# Mutations in a nanobody designed against a DUF4440 domain-containing protein

Target, a DUF4440 domain-containing protein from Actinomycetes: MSQTVQEFFDLSEAAWIAGDADAVAELYTADATVVTSGAALRSRAEIRQFFKTGFAGPLKGSAPLDRQESIRYAGADVAIVSSTSGIRMAGEPEVPADRIRRATWVLTREGDHWLAAAYHNSPA

Starting nanobody, numbered sequentially along the chain: EVQLVESGGRLVRTGGSLRLSCAASGFISDILFIGWFRQAPGKEREVVAAIIFIVDIPWHADFVKGRFTISRDNAKNTVYLQMNSLKPEDTAVYYCAALSRSLSSGPDDNLYWGQGTQVTVSS

A model of the two together, with the target as the first chain:
Amino acid sequence: MSQTVQEFFDLSEAAWIAGDADAVAELYTADATVVTSGAALRSRAEIRQFFKTGFAGPLKGSAPLDRQESIRYAGADVAIVSSTSGIRMAGEPEVPADRIRRATWVLTREGDHWLAAAYHNSPA
Amino acid sequence: EVQLVESGGRLVRTGGSLRLSCAASGFISDILFIGWFRQAPGKEREVVAAIIFIVDIPWHADFVKGRFTISRDNAKNTVYLQMNSLKPEDTAVYYCAALSRSLSSGPDDNLYWGQGTQVTVSS
């Protein structure tokens, strides 16, 4: 059975909470991009390295916030997802309001599962 | 390649304040993290504070929360560590470090270090 887009997000959250940079990176396509106002990552390898360093230090014990607000399909193999996103750092009761982001994900279906091809966020 | 130069370490009394600076040069557009580590004699380096550029978050380790604040001045390509309410256990060499996008053969090869600046907190 094919993975749903919702299951992609469940796997993404689980990998992050586990602090598993390899698992996080495997949810992205090989040439995926992650772009924010502060920086860009331009491949699965860069994503893996970012999370490996992050989970060993400043992202240790953090949890993602991603509330999908719409899922729109562009044919059978592309999903465009709008979400409210953020990162709850270790010890925080919630994501502070000034760190809430608006995000767009572009997911592509590869075989039986969805992978992120692009991610972009900006201040809300 | 990224080059990092720390300054500002000195002797201060318990309860005092100190501001460390880290000037970054080279391929600074490739920096993904920049932050401060410290190493006391006989101990391993530990992360103190960082700016996580991809998610635009200043982060502080629990043992310095409320006392230390990391900030940056993009016009000067400089990262600061404001250190307040200093304690003798804060005595260490403080290092600026940056993770760069510039890929190399291993994860540790992407991490650049300054030469360190000594902070000494006296009773």

All structures, and the effect of each sequence change, were predicted by computer rather than measured.

1. With Phe53Ile in CDR2, the predicted association of the binder with the target improved greatly over the starting design. Phe53 had only grazed target Thr36, Gly38 and Ala39, and the smaller isoleucine grazed Gly38 alone. Next door, binder Ile54 lost its packing against target Val34 and Ala40. A bulky ring may have been awkward at this edge, but the contacts did not explain so large a gain. This mutant became the current lead.

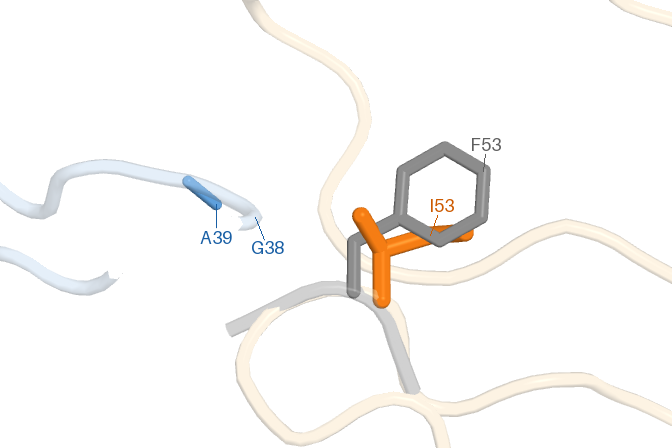
Phe53Ile beside target Gly38 and Ala39, with the old side chain in gray, the new one in orange and target residues in blue. Only one of the repeated predictions is pictured each time, with dashes for its possible hydrogen bonds; the text counts only contacts that most of the models share.

2. With Leu103Arg in place in CDR3, predicted binding fell. Leu103 had made no consistent contact with the target, whereas the arginine brought a positive charge close to target Arg42. Repulsion between the two was a likely cause, and the current lead kept Leu103.

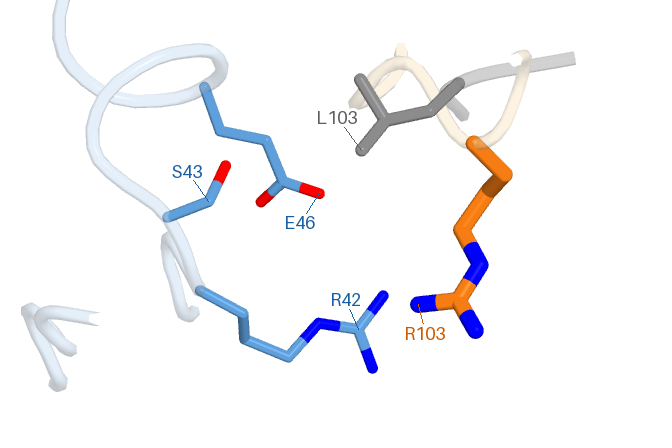
Leu103Arg with target Arg42, Ser43 and Glu46.

3. For Trp59Leu in CDR2, the computed effect on binding was strongly unfavorable. Trp59 had rested against Gly57 and Pro58 in a target loop, and the mutant could not be placed on the target with confidence. Aromatic rings stack well on proline, so leucine probably lacked the broad, flat face this loop needed. Trp59 was retained.

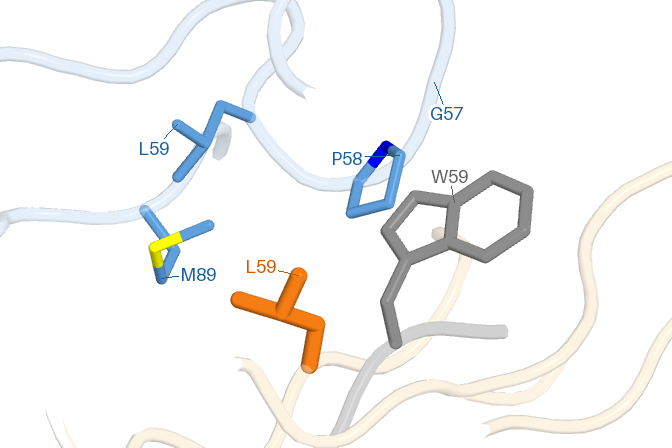
Trp59Leu with target Gly57, Pro58, Leu59 and Met89.

4. Under Ile57Trp in CDR2 and Leu103His in CDR3, modelled binding was much worse. Ile57 had lain against target Met89 and Arg99, while Leu103 had no lasting partner. No reliable arrangement of the complex emerged. Suspicion fell on position 57 because it had contacts to lose, but this pair could not separate the two effects. Neither mutation was kept.

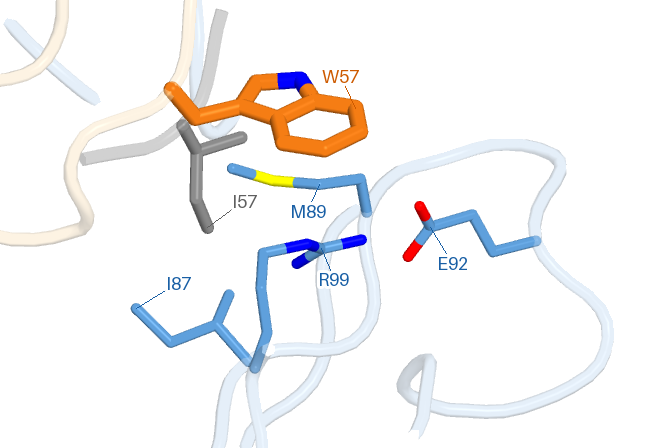
Ile57Trp with target Ile87, Met89, Glu92 and Arg99.

5. When Ile54Leu was made in CDR2, predicted binding went up. Both residues formed a backbone hydrogen bond with target Thr36 and packed against Thr36, Ala39, Leu41 and Phe50. The new contact lay one residue along, where binder Val55 gained a backbone hydrogen bond with target Arg101. Reshaping the side chain without changing its size may have let the loop settle more comfortably on this largely nonpolar patch. The current lead now carried Phe53Ile and Ile54Leu.

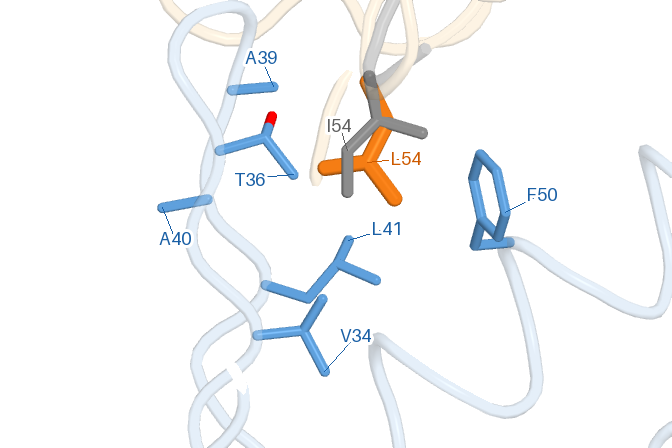
Ile54Leu with target Val34, Thr36, Ala39, Ala40, Leu41 and Phe50.

6. Taken together, Phe33Ile in CDR1 and Ile52Asp in CDR2 gave a mutant expected to bind far less tightly than the current lead. Phe33 had covered target Phe50, Thr53, Gly54 and Pro58, and Ile52 had met target Phe50, Pro58, Leu59 and Met89. The mutant's position on the target was uncertain. Either removing a ring or adding a charge could have disrupted this shared hydrophobic surface, and both mutations were dropped.

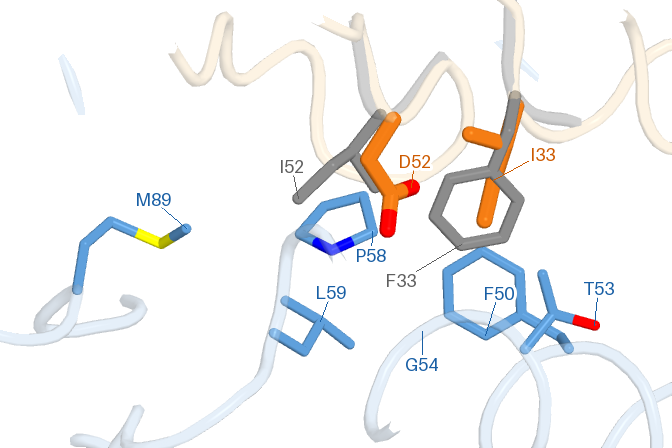
Phe33Ile and Ile52Asp with target Phe50, Thr53, Gly54, Pro58, Leu59 and Met89.

7. With Ile57Gln in CDR2, the modelled association deteriorated sharply. Ile57 had packed against target Ile87, Met89 and Arg99. Glutamine kept the last two and formed a hydrogen bond to Arg99, but lost Ile87; elsewhere, binder Ile53 settled against target Gly38. The new hydrogen bond apparently could not replace the fit of a compact hydrophobic side chain, and the current lead stood.

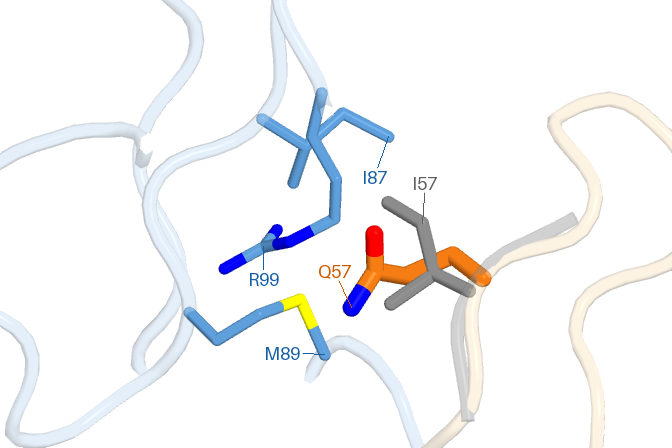
Ile57Gln with target Ile87, Met89 and Arg99.

8. With Ile57Trp in place on its own, predicted binding fell steeply. Of isoleucine's target partners, tryptophan kept Arg99 and lost Ile87 and Met89. The disturbance spread along CDR2, as binder Ile52 parted from target Leu59 and binder Trp59 from target Gly57. Read alongside the glutamine result, this suggested that position 57 depended on shape as well as nonpolar character. Ile57 stayed.

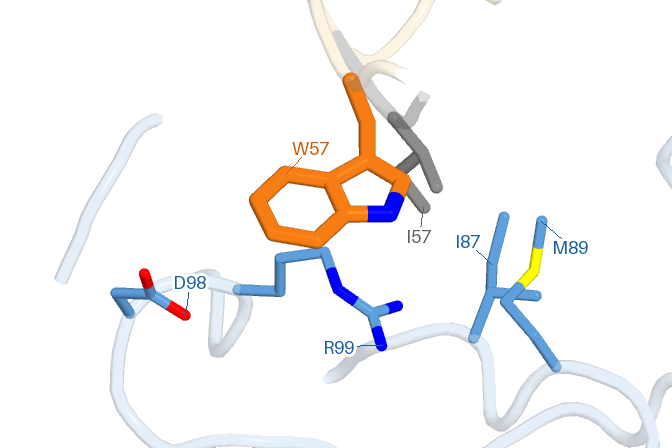
Ile57Trp with target Ile87, Met89, Asp98 and Arg99.

9. For Arg101Trp in CDR3, the computed effect on binding was unfavorable. Binder Arg101 had formed a salt bridge with target Glu46 and a hydrogen bond to the backbone of target Ala40, while lying against Glu46 and the like-charged Arg42. Tryptophan packed against and hydrogen-bonded to Glu46 only. Losing the salt bridge and the other contacts probably outweighed any relief from repulsion, and the arginine was retained.

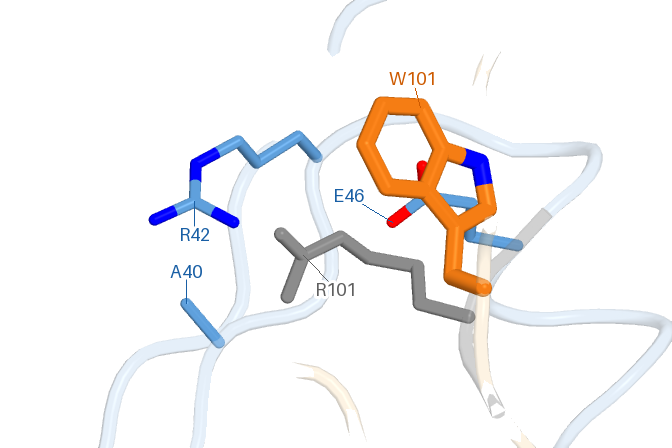
Arg101Trp with target Ala40, Arg42 and Glu46.

10. Under Pro107Gln in CDR3, predicted binding was essentially unaffected. Pro107 had just brushed target Gln49, and the glutamine found no regular partner. Binder Ile53 gained packing against target Gly38, without evident benefit. Position 107 seemed to contribute little to the interface, and the mutation was not carried forward.

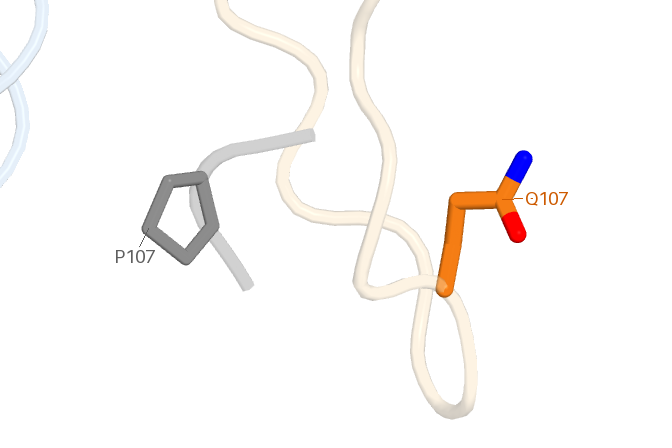
Pro107Gln, with the old binder laid onto the new pose and no target residue near enough to be drawn.

11. When Ile52Asp was made alone in CDR2, modelled binding went down a long way. Ile52 had sat among target Phe50, Pro58, Leu59 and Met89, and the mutant yielded no trustworthy complex. Burying a carboxylate among those side chains would strip away its water without supplying a polar partner. This mutation was enough to account for the loss in mutant 6, leaving the effect of Phe33Ile unknown. The current lead was unchanged.

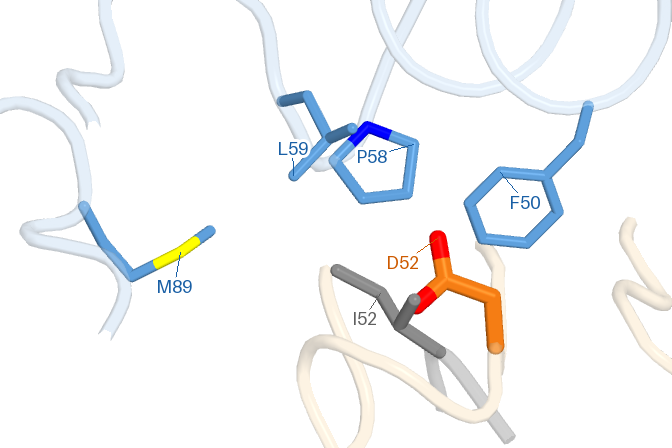
Ile52Asp with target Phe50, Pro58, Leu59 and Met89.

12. Taken together, Val55Gln and Ile57Tyr in CDR2 gave a mutant expected to bind much less tightly than the current lead. Val55 had touched target Ile87 and made a backbone hydrogen bond with target Arg101, while Ile57 had contacted target Ile87, Met89 and Arg99. The new contacts could not be read, because the placement was unreliable. Exchanging compact aliphatic residues for a polar chain and a large ring plausibly spoiled the packing around Ile87, though neither mutation could be singled out. Both were set aside.

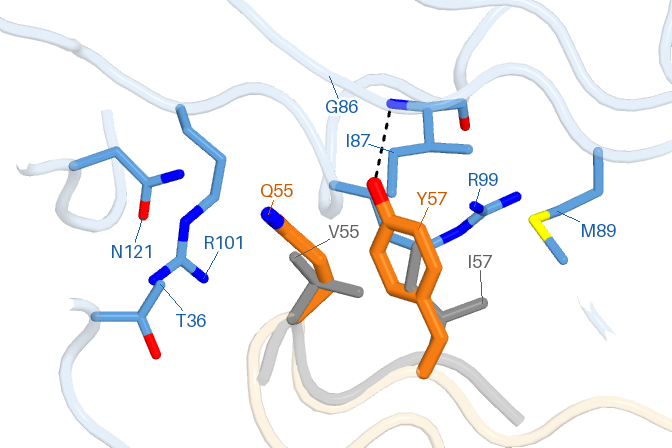
Val55Gln and Ile57Tyr with target residues including Thr36, Ile87, Met89, Arg99 and Arg101.

13. With Ile53Asn and Leu54Tyr in CDR2, the predicted association deteriorated severely. Ile53 had only skimmed target Gly38 and Ala39, whereas Leu54 had packed against target Thr36, Ala39, Leu41 and Phe50 and held the backbone hydrogen bond with Thr36. No convincing binding mode was found. Tyrosine may have been too large for the space against the target's strands, but the asparagine could also have contributed. Neither entered the current lead.

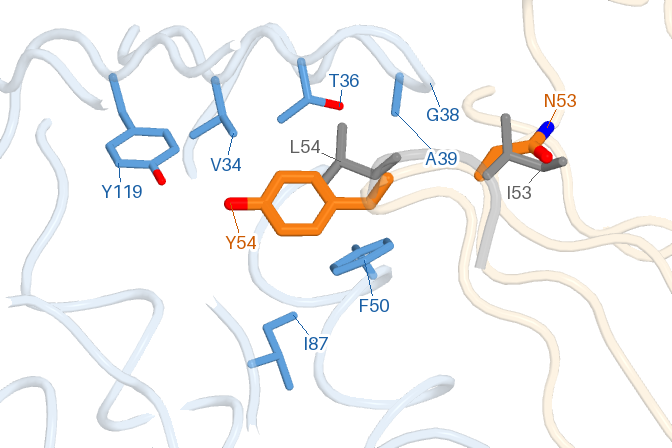
Ile53Asn and Leu54Tyr with target residues including Val34, Thr36, Gly38, Ala39 and Phe50.

14. With Ala50Val and Val55Phe in place in CDR2, predicted binding rose. Binder position 50 made only glancing contact with target Pro58, before and after. Phe55 kept valine's contact with target Ile87 and reached target Trp16 and Phe50, although the backbone hydrogen bond with target Arg101 disappeared. Binder Ile53 also gained packing against target Gly38, while binder Trp59 lost target Gly57. The new aromatic contacts offered the likeliest explanation, but neither mutation was tested alone. Both joined the current lead.

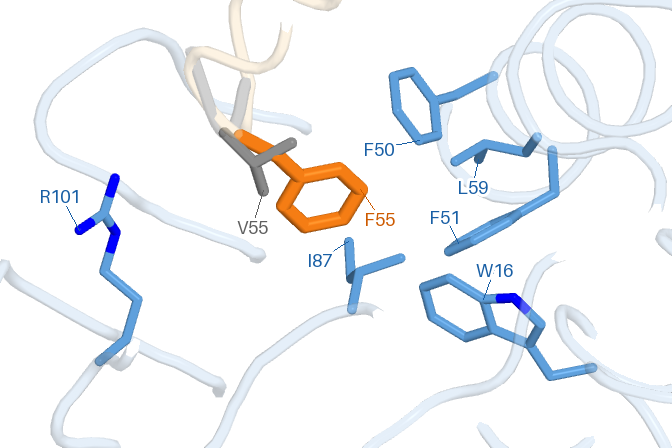
Val55Phe with target Trp16, Phe50, Phe51, Leu59, Ile87 and Arg101.

15. For Leu54Val in CDR2, the computed effect on binding was about neutral. Valine preserved the backbone hydrogen bond with target Thr36 and the contact with target Phe50, but gave up packing against Val34, Thr36, Ala39 and Leu41. Binder Phe55 meanwhile reached target Phe51, which may have compensated. A smaller aliphatic residue thus seemed tolerable beside Phe55, but the current lead kept Leu54.

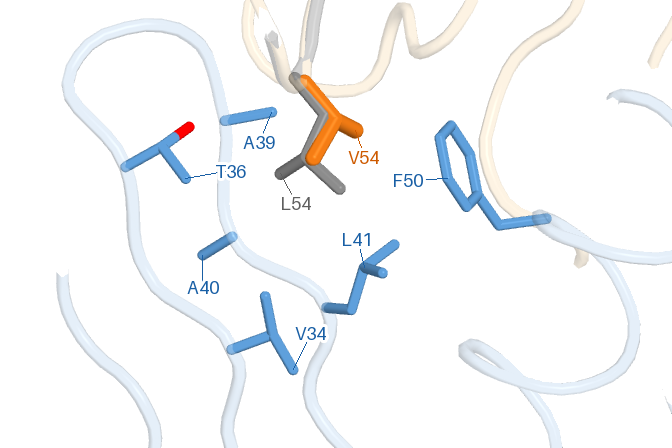
Leu54Val with target Val34, Thr36, Ala39, Ala40, Leu41 and Phe50.

16. Under Ile52Trp and Ile57Glu in CDR2, modelled binding was far worse. Ile52 had fitted against target Phe50, Pro58 and Leu59, and Ile57 against target Ile87, Met89 and Arg99. The mutant had no dependable position on the target. Glutamate might in principle have paired with Arg99, but excess bulk at 52, lost hydrophobic packing at 57, or both apparently mattered more. The pair was discarded.

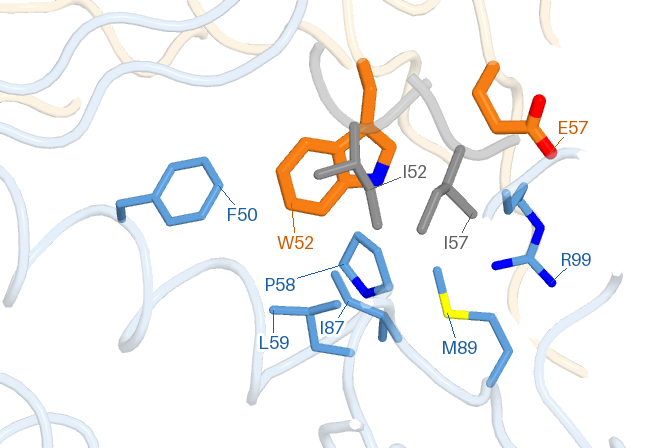
Ile52Trp and Ile57Glu with target Phe50, Pro58, Leu59, Ile87, Met89 and Arg99.

The best design overall was mutant 14, which carried Ala50Val, Phe53Ile, Ile54Leu and Val55Phe. It was predicted to bind far better than the starting nanobody, and its interface was modelled with confidence.

Its sequence: EVQLVESGGRLVRTGGSLRLSCAASGFISDILFIGWFRQAPGKEREVVAVIIILFDIPWHADFVKGRFTISRDNAKNTVYLQMNSLKPEDTAVYYCAALSRSLSSGPDDNLYWGQGTQVTVSS

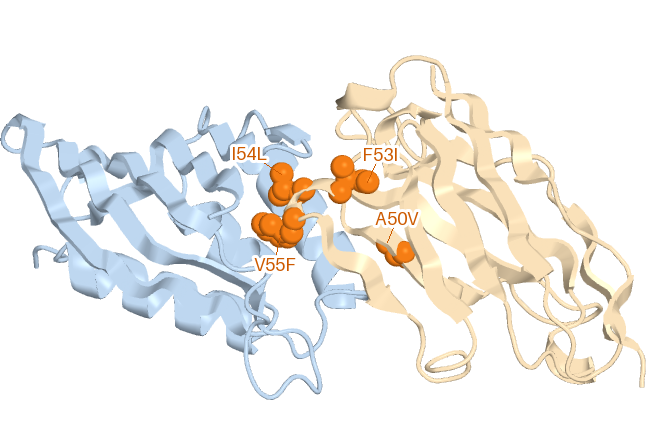
The whole final complex, with the target in pale blue, the binder in pale orange and the side chains that differ from the start as orange spheres.

The predictions favored a binder whose CDR2 laid well-fitted hydrophobic side chains over target Phe50, Pro58 and Ile87. Isoleucine was preferred at binder positions 52 and 57, where every mutant with a charged, polar or aromatic replacement fared far worse, though several carried a second mutation. Position 54 suited an aliphatic residue with a backbone hydrogen bond to target Thr36: leucine did better than isoleucine, and valine matched leucine once Phe55 was present. At the lightly engaged position 53, isoleucine was strongly preferred to phenylalanine.

Aromatic rings were favored where they met other rings. Binder Trp59 lay against target Pro58, and binder Phe55, introduced together with Val50, reached target Trp16 and Phe50. In CDR1, Leu32 and Phe33 added further packing around target Phe50, although their individual contributions were not isolated. In CDR3, the predictions favored keeping Arg101, with its salt bridge to target Glu46, while position 107 accepted either proline or glutamine.

The changes to avoid, by these predictions, were an acidic residue at binder position 52, a polar or bulky one at 57, shrinking Trp59 to leucine, and a positive charge at 103 beside target Arg42.